A nanobody against a DUF1488 domain-containing protein: side-chain changes at a phenylalanine-centred site

The most distinctive feature of this site is an exposed phenylalanine near the end of the target chain, an aromatic platform that several parts of the binder touch at once. The target is a DUF1488 domain-containing protein from Hyphomicrobiales, and the binder is a nanobody. Every structure and outcome described here is a model's prediction; none has been measured in an experiment.

Target sequence: MKLEAIETNYTDVLDGVAFSMGCAGMRVVVIVTNEALVRMGLPMEDARRDPFLKEHLPLWQEIASAKFERGNYENRGSRVRILPRDLALVQFSRAS
Starting nanobody sequence: DVQLVESGGGLVQPGGSLRLSCAASGDTSGIIAMGWYRQAPGKQRELVATIYPAGSTYYADSVKGRFTISRDNAKNTVYLQMNSLRPEDTAVYYCNALSVKSDGSLKDYWGQGTLVTVSS

Predicted starting complex, target first:
Amino acid sequence: MKLEAIETNYTDVLDGVAFSMGCAGMRVVVIVTNEALVRMGLPMEDARRDPFLKEHLPLWQEIASAKFERGNYENRGSRVRILPRDLALVQFSRAS
Amino acid sequence: DVQLVESGGGLVQPGGSLRLSCAASGDTSGIIAMGWYRQAPGKQRELVATIYPAGSTYYADSVKGRFTISRDNAKNTVYLQMNSLRPEDTAVYYCNALSVKSDGSLKDYWGQGTLVTVSS
């Protein structure tokens, strides 16, 4: 089963910034964690954080999809968290 | 470090087409996005298009339907096909690569720029 892009907005949540994707008509919440954003140099108060998130929505969608395909999800598949280490799943050097 | 080399700029009439190329070399192992920005004289640099490793793309509204970003599957090379060019597309076009460094932080790399002039 694969995640699908759907219309979504970002929402601040306790541990990061959330947006939605779909799977077979069900909503899947994707959380870009504060830990990942801080590691990238984008702490909560940084003015560059919100523009970066908006500009790179497809990046987060690709990471979430890769995790979902591997069964690396939570809450019976309704939630995917993006952690610092997950950026390695979508680097160009892995594409063949 | 990553080195980016653009090519393909030039002078073209309105309605014409150009194809820009950007080759990435050096320590390319951490690249998570490549794309194009442009800067017209006296204006701020603006995002044009981005491509991601699984083939997802993003386009600025001003270029949707006219520009197409793509990449060579065998290499870290991206292209910008620019069709239906207008005088307002005149700018220096910069290749950009967004990379994740070994400590997890992000780094932007920029090419030298290639001039596109759209004029009668």
């Amino acid at each position: 089963m694969k995640l699908e892009a759907i219309e979504t907005n970002y929402t601040d949540v306790l541990d990061g910034v959330a947006f939605s994707m779909g799977c077979a008509g069900m909503r899947v919440v994707v959380i870009v964690t504060n830990e990942a954003l801080v590691r990238m140099g984008l702490p909560m108060e940084d003015a560059r954080r919100d523009p970066f998130l908006k500009e790179h929505l497809p990046l987060w969608q690709e990471i979430a999809s890769a995790k979902f395909e591997r069964g690396n999800y939570e809450n019976r598949g309704s939630r995917v968290r993006i952690l610092p280490r997950d950026l390695a799943l979508v680097q160009f050097s892995r594409a063949s | 470090d990553v080195q980016l080399v653009e090519s393909g700029g030039g002078l073209v009439q309105p309605g014409g087409s150009l194809r820009l190329s950007c080759a990435a070399s050096g320590d390319t192992s951490g690249i998570i996005a490549m794309g194009w920005y442009r800067q017209a004289p006296g204006k701020q640099r603006e995002l044009v298009a981005t491509i991601y490793p699984a083939g997802s793309t993003y386009y600025a509204d001003s270029v949707k339907g006219r520009f197409t970003i793509s990449r060579d599957n065998a290499k870290n090379t991206v292209y910008l096909q620019m069709n239906s060019l207008r005088p307002e597309d005149t700018a220096v076009y910069y290749c950009n690569a967004l990379s994740v460094k070994s400590d997890g932080s992000l780094k932007d790399y920029w090419g030298q720029g290639t001039l596109v002039t759209v004029s009668s």

Residues are numbered sequentially along each chain. The phenylalanine is F92 of the target. In the starting design, I31 and M34 of CDR1, P53 of CDR2 and the framework residue R71 all lie against it. Beside it, Y52 of CDR2 hydrogen-bonds through its side chain to H56 and to the backbone of E55, and rests on P58 and L59. The backbones of A54, G55 and S56 hydrogen-bond to the target's E62. CDR3 covers a greasy patch, with L98 and L106 on F52, L106 also on M40, and V100 on L87. The starting design is the first baseline.

1. The first mutant is S29R + I31Y + S56F, two changes in CDR1 and one in CDR2, and it is predicted to bind more weakly than the baseline. S29 hydrogen-bonds to the target's S93 through its backbone; R29 instead sits close to R94. Y31 keeps I31's contacts with F92. F56 gains packing on P58 and Q61 and keeps the backbone bond to E62, but the hydrogen bond from the serine side chain is gone, as is the one from Y37 to E55. The meeting of two positive charges, R29 and R94, probably contributes, though the three changes cannot be separated. The baseline stays.

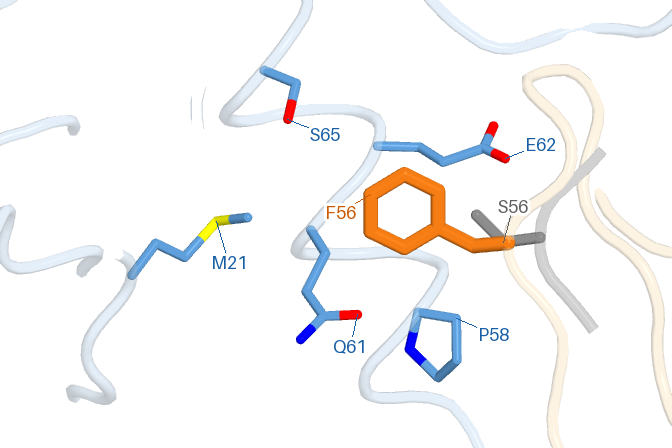
Close-up of S56F, with the old side chain in gray, the new one in orange and target residues M21, P58, Q61, E62 and S65 in blue. Here and below, any dashes link polar atoms that lie close in one sampled model; a bond that most other predictions lack is treated as absent in the text.

2. Y52E + P53Y alters two neighbours in CDR2, and the pair is expected to reduce affinity severely. In the baseline, Y52 combines its hydrogen bonds to H56 and the E55 backbone with packing on P58 and L59, while P53 covers V90, Q91 and F92. With both replaced, the model no longer places the binder with confidence, so there are no new contacts to interpret. Glutamate has no aromatic ring to offer P58 and L59, which may be part of the cause; the share owed to P53Y is unknown. The baseline is unchanged.

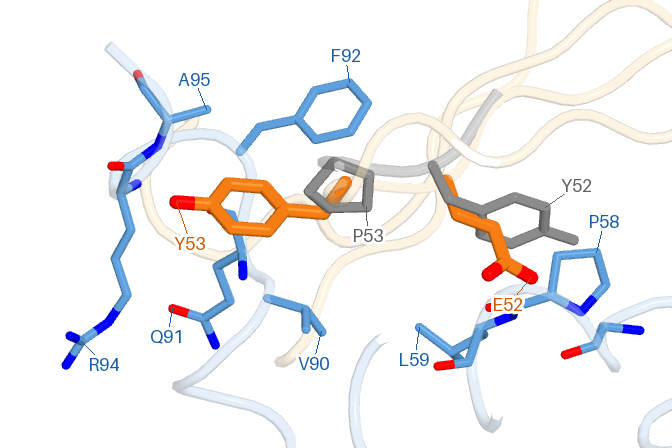
Close-up of Y52E and P53Y, the mutant laid onto the earlier design's pose, with target residues including H56, P58, L59 and F92.

3. A54N + D103L + L106K joins one CDR2 change to two in CDR3, and predicted binding is weaker. L106 rests on M40 and F52 of the target; K106 makes no lasting contact there. N54 keeps the contacts of A54 with E62, and residue 103 only grazes R39 before and after. Elsewhere, G55 and S56 lose their backbone hydrogen bonds to E62, and M34 comes away from F92. A charged lysine is a poor match for a greasy patch, a plausible part of the loss. The baseline is retained.

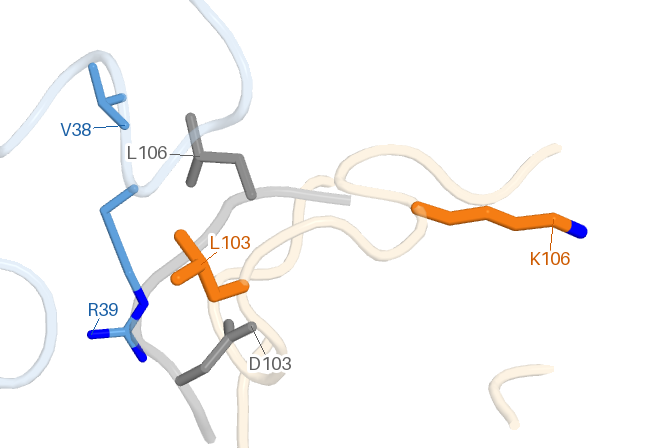
Close-up of L106K and D103L, the old binder laid onto the new pose, with target residues V38 and R39.

4. G104E is a single change in CDR3, and the mutant is predicted to bind more tightly. G104 has no side chain and only skims R39 and M40. E104 forms a salt bridge with R39 and packs along R39, P84 and R85. The attraction of a negative side chain to a positively charged part of the target likely explains the gain, and here no other change shares the credit. This mutant becomes the baseline.

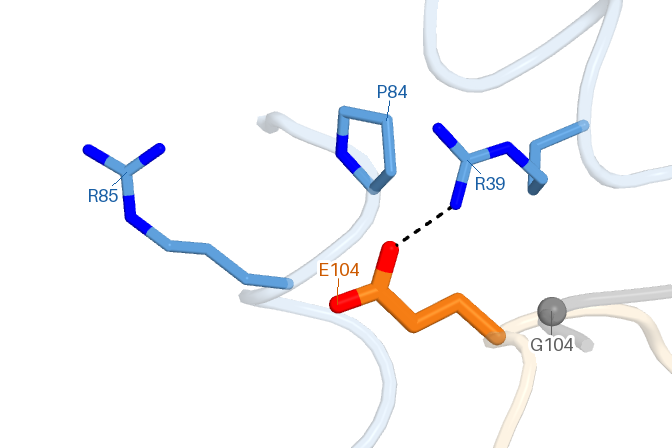
Close-up of G104E, with target residues R39, P84 and R85.

5. Y52R + D103A pairs a CDR2 change with one in CDR3, and it is predicted to destabilize the complex badly. In the new baseline, D103 hydrogen-bonds to R39 through its backbone, and Y52 holds its usual place over H56, P58 and L59. The mutant has no confidently modelled pose. Arginine can hydrogen-bond but, like the glutamate tried earlier, brings no aromatic ring, so losing the ring may matter more than the charge put in its place. D103A clouds that reading. The baseline stands.

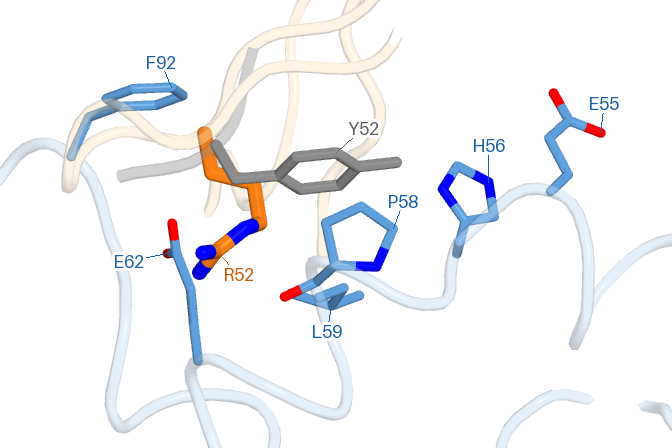
Close-up of Y52R, the mutant laid onto the earlier design's pose, with target residues including E55, H56, P58 and L59.

6. I32F + I51M enlarges one side chain in CDR1 and another in CDR2; the mutant is expected to hurt binding greatly. F32 stays on L59 and reaches M40 and F52, giving up Q91, while M51 now packs on F92, which I51 hardly meets. Yet E104 loses its salt bridge with R39 and its packing on P84 and R85, keeping only a backbone hydrogen bond to R39. The added bulk may shift the binder enough to pull E104 away, so that local gains cost more elsewhere. The baseline does not move.

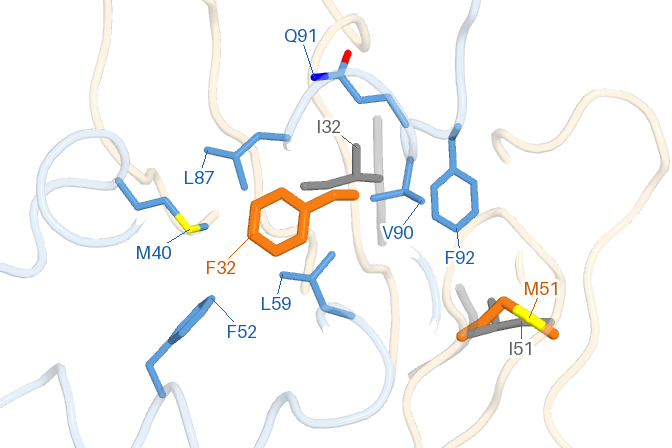
Close-up of I32F and I51M, with target residues including M40, F52, L59 and F92.

7. E104D + L106I makes two conservative changes in CDR3, and the result is predicted to bind more weakly. D104 keeps the salt bridge and the packing on R39 but no longer touches P84 or R85. I106 holds the same contacts with M40 and F52 as L106. The shorter acid reaches less of the surface, which is the likelier source of the loss, although I106 is not tested alone. The baseline remains as it was.

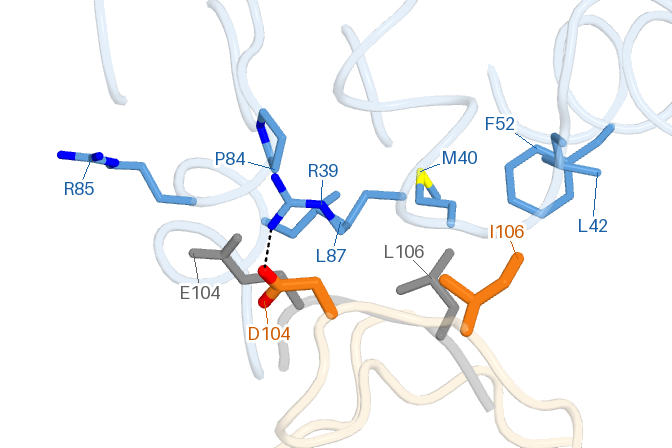
Close-up of E104D and L106I, with target residues including R39, M40, F52, P84 and R85.

8. Y52S + P53R + E104S changes two CDR2 residues and one in CDR3, and predicted binding is far weaker. Serine at 52 is too small to span P58 and L59 as tyrosine does, and serine at 104 cannot form a salt bridge with R39. Either loss could contribute, but the model gives no trustworthy pose, and the three changes arrive together. The baseline is kept.

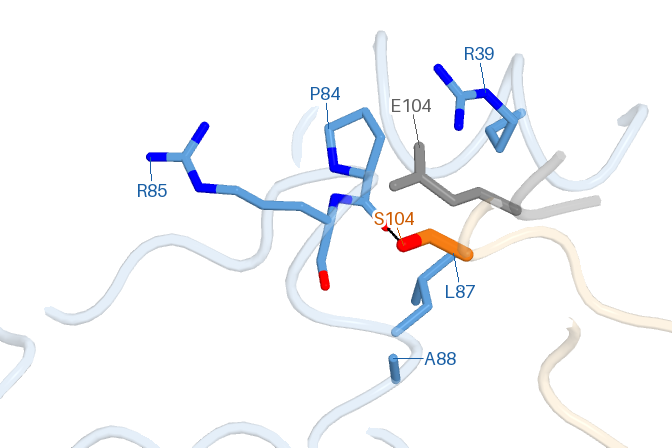
Close-up of E104S, with target residues R39, P84, R85, L87 and A88.

9. G55D + V100L + L106I spans CDR2 and CDR3, and this mutant is expected to reduce affinity. G55 gives a backbone hydrogen bond to E62; D55 loses it and merely brushes that residue. L100 stays on L87 and A88 but leaves Q91. I106 keeps M40 and F52 and even adds a backbone-to-backbone bond with M40, while E104 loses R85. An aspartate beside the target's glutamate sets two negative charges close together, a probable handicap. The baseline is not replaced.

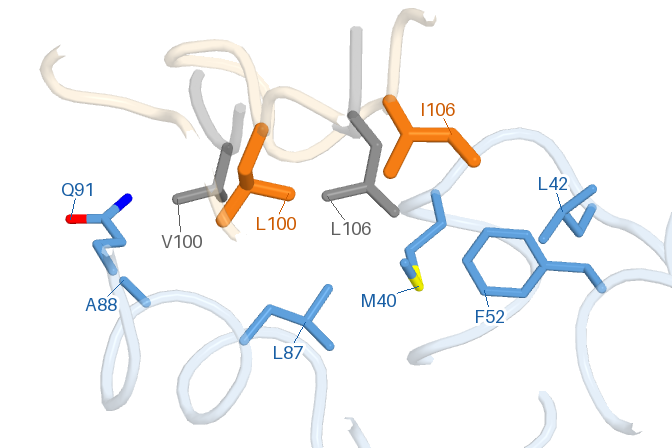
Close-up of V100L and L106I, with target residues including M40, F52, L87, A88 and Q91.

10. I31S + I32L + M34I rewrites three CDR1 positions, and predicted binding is about the same. S31 still touches F92 but loses the backbone-to-backbone hydrogen bond that I31 makes with it. L32 keeps L59 and drops Q91; I34 stays on F92. R71 gains a side-chain hydrogen bond to the backbone of S93, which may offset what is lost. With no clear gain, the baseline carries on.

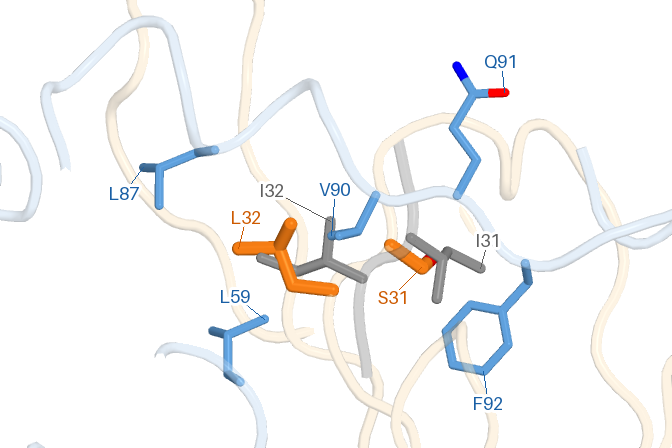
Close-up of I32L and I31S, with target residues L59, L87, V90, Q91 and F92.

11. Y52M + P53W + D103Q touches CDR2 twice and CDR3 once, and it is predicted to destabilize the complex strongly. Methionine is greasy and fairly long, so it could in principle cover P58 and L59, but it lacks the hydroxyl with which tyrosine can hydrogen-bond. That may be why it is no substitute, though P53W and D103Q could also be at fault, and the binder's placement is again uncertain. The baseline holds.

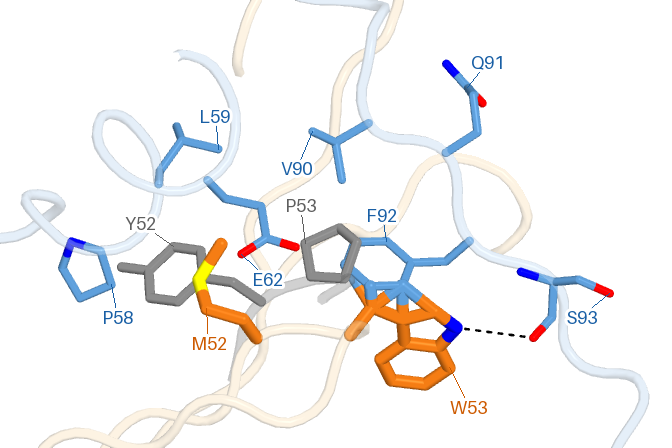
Close-up of Y52M and P53W, with target residues including P58, L59, V90, Q91 and F92.

12. Y52T + L98I + L106F combines one CDR2 change with two in CDR3, and the mutant is expected to hurt binding greatly. Threonine keeps a hydroxyl but has no ring and far less reach than Y52. In the baseline L98 lies on H56, and L106 on M40 and F52; no reliable pose shows what becomes of them. The loss of tyrosine is a reasonable suspect, not an isolated cause. The baseline is unaltered.

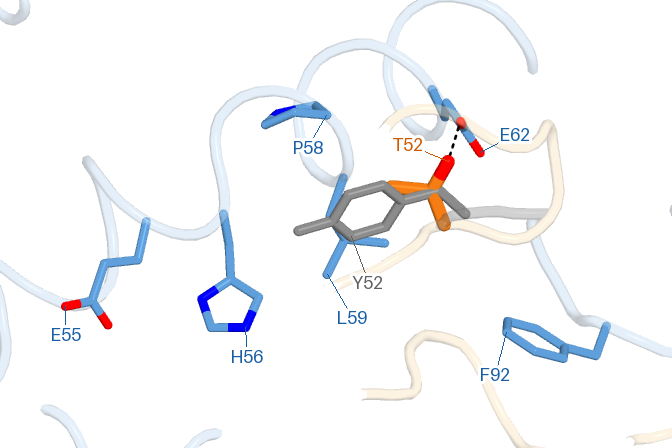
Close-up of Y52T, with target residues including E55, H56, P58 and L59.

13. A33G + E104Y changes one residue in CDR1 and one in CDR3, and it is predicted to stabilize the complex further. Y104 gives up the salt bridge and packing with R39, keeps P84 and R85, and adds A88. Residue 33 just grazes F92 in either form, and Y58 gains a contact with P58. A broad aromatic ring suits the nonpolar surface of P84 and A88, which may more than repay the lost charge pairing, but A33G is not ruled out as a contributor. This mutant is the new baseline.

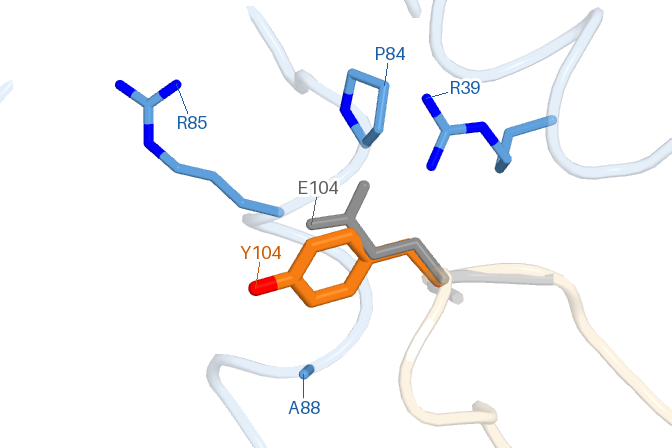
Close-up of E104Y, with target residues R39, P84, R85 and A88.

14. A54G + S105I + L106V alters one CDR2 residue and two in CDR3, and predicted binding is stronger. G54 keeps the backbone hydrogen bond to E62 without the methyl group's packing. I105, like S105, barely meets R39. V106 leaves F52 but stays on M40, adds L87 and forms a backbone-to-backbone hydrogen bond with R39, while M34 loses F92. The smaller valine may let the loop come close enough for that bond, though the three changes share the credit. The baseline now includes all of them.

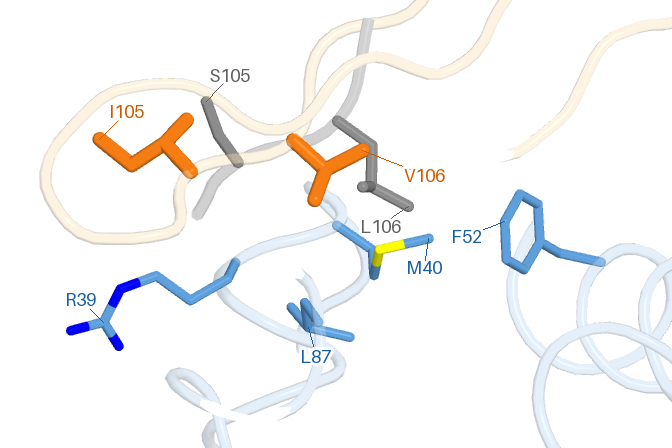
Close-up of L106V and S105I, with target residues R39, M40, F52 and L87.

15. I31V trims a single CDR1 side chain, and the mutant is predicted to bind about as well as the baseline. V31 keeps both the backbone-to-backbone hydrogen bond with F92 and the packing on its ring. The two side chains are similar in shape and equally nonpolar, which fits the unchanged outcome. The baseline stays in place.

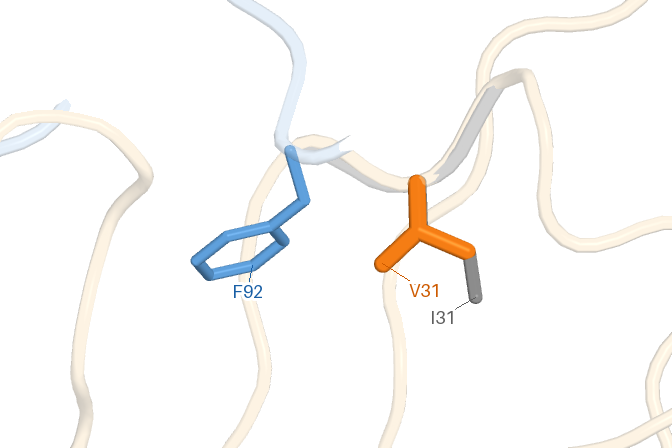
Close-up of I31V, with target residue F92.

16. V106F is a lone change in CDR3, and it is expected to reduce affinity greatly. F106 still packs on M40 but loses L87 and the backbone-to-backbone hydrogen bond with R39. The large ring probably does not fit where valine does, and with nothing else altered the loss belongs to this change. The baseline is final.

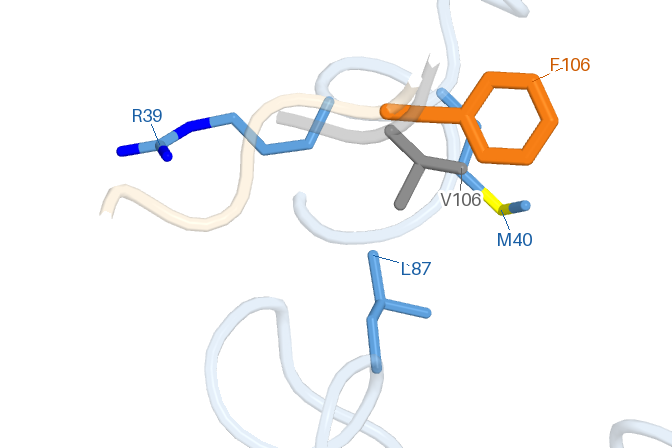
Close-up of V106F, with target residues R39, M40 and L87.

The overall best design is therefore the mutant from paragraph 14, which carries A33G, A54G, G104Y, S105I and L106V relative to the start and is predicted to bind far more tightly than it.

Final nanobody sequence: DVQLVESGGGLVQPGGSLRLSCAASGDTSGIIGMGWYRQAPGKQRELVATIYPGGSTYYADSVKGRFTISRDNAKNTVYLQMNSLRPEDTAVYYCNALSVKSDYIVKDYWGQGTLVTVSS

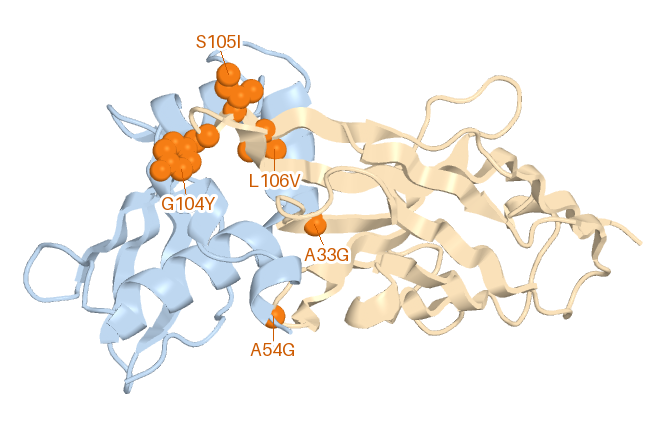
The whole final complex, target in pale blue and binder in pale orange, with side chains that differ from the start as orange spheres.

What this target wants from a binder, as far as the predictions go, is an aromatic, hydrogen-bonding anchor at 52. Tyrosine there serves E55, H56, P58 and L59, and every mutant without it is predicted to fare far worse, though always alongside another change. P53 covers V90, Q91 and F92, but its own weight is never isolated. Next to it, small residues at 54 and 55 suit the backbone hydrogen bonds to E62, and an added acid at 55 looks unwise.

In CDR1, position 31 needs only a modest side chain against F92: valine matches isoleucine. Extra bulk at 32 and 51 together is best avoided. In CDR3, position 104 should reach across the surface near P84 and R85. Glutamate is favored over glycine, and tyrosine appears better still, with A33G sharing that credit. Position 106 favors a compact, nonpolar side chain. Valine belongs to the best design, phenylalanine in its place is clearly unfavorable, and lysine appears in a weaker mutant whose changes are not separated.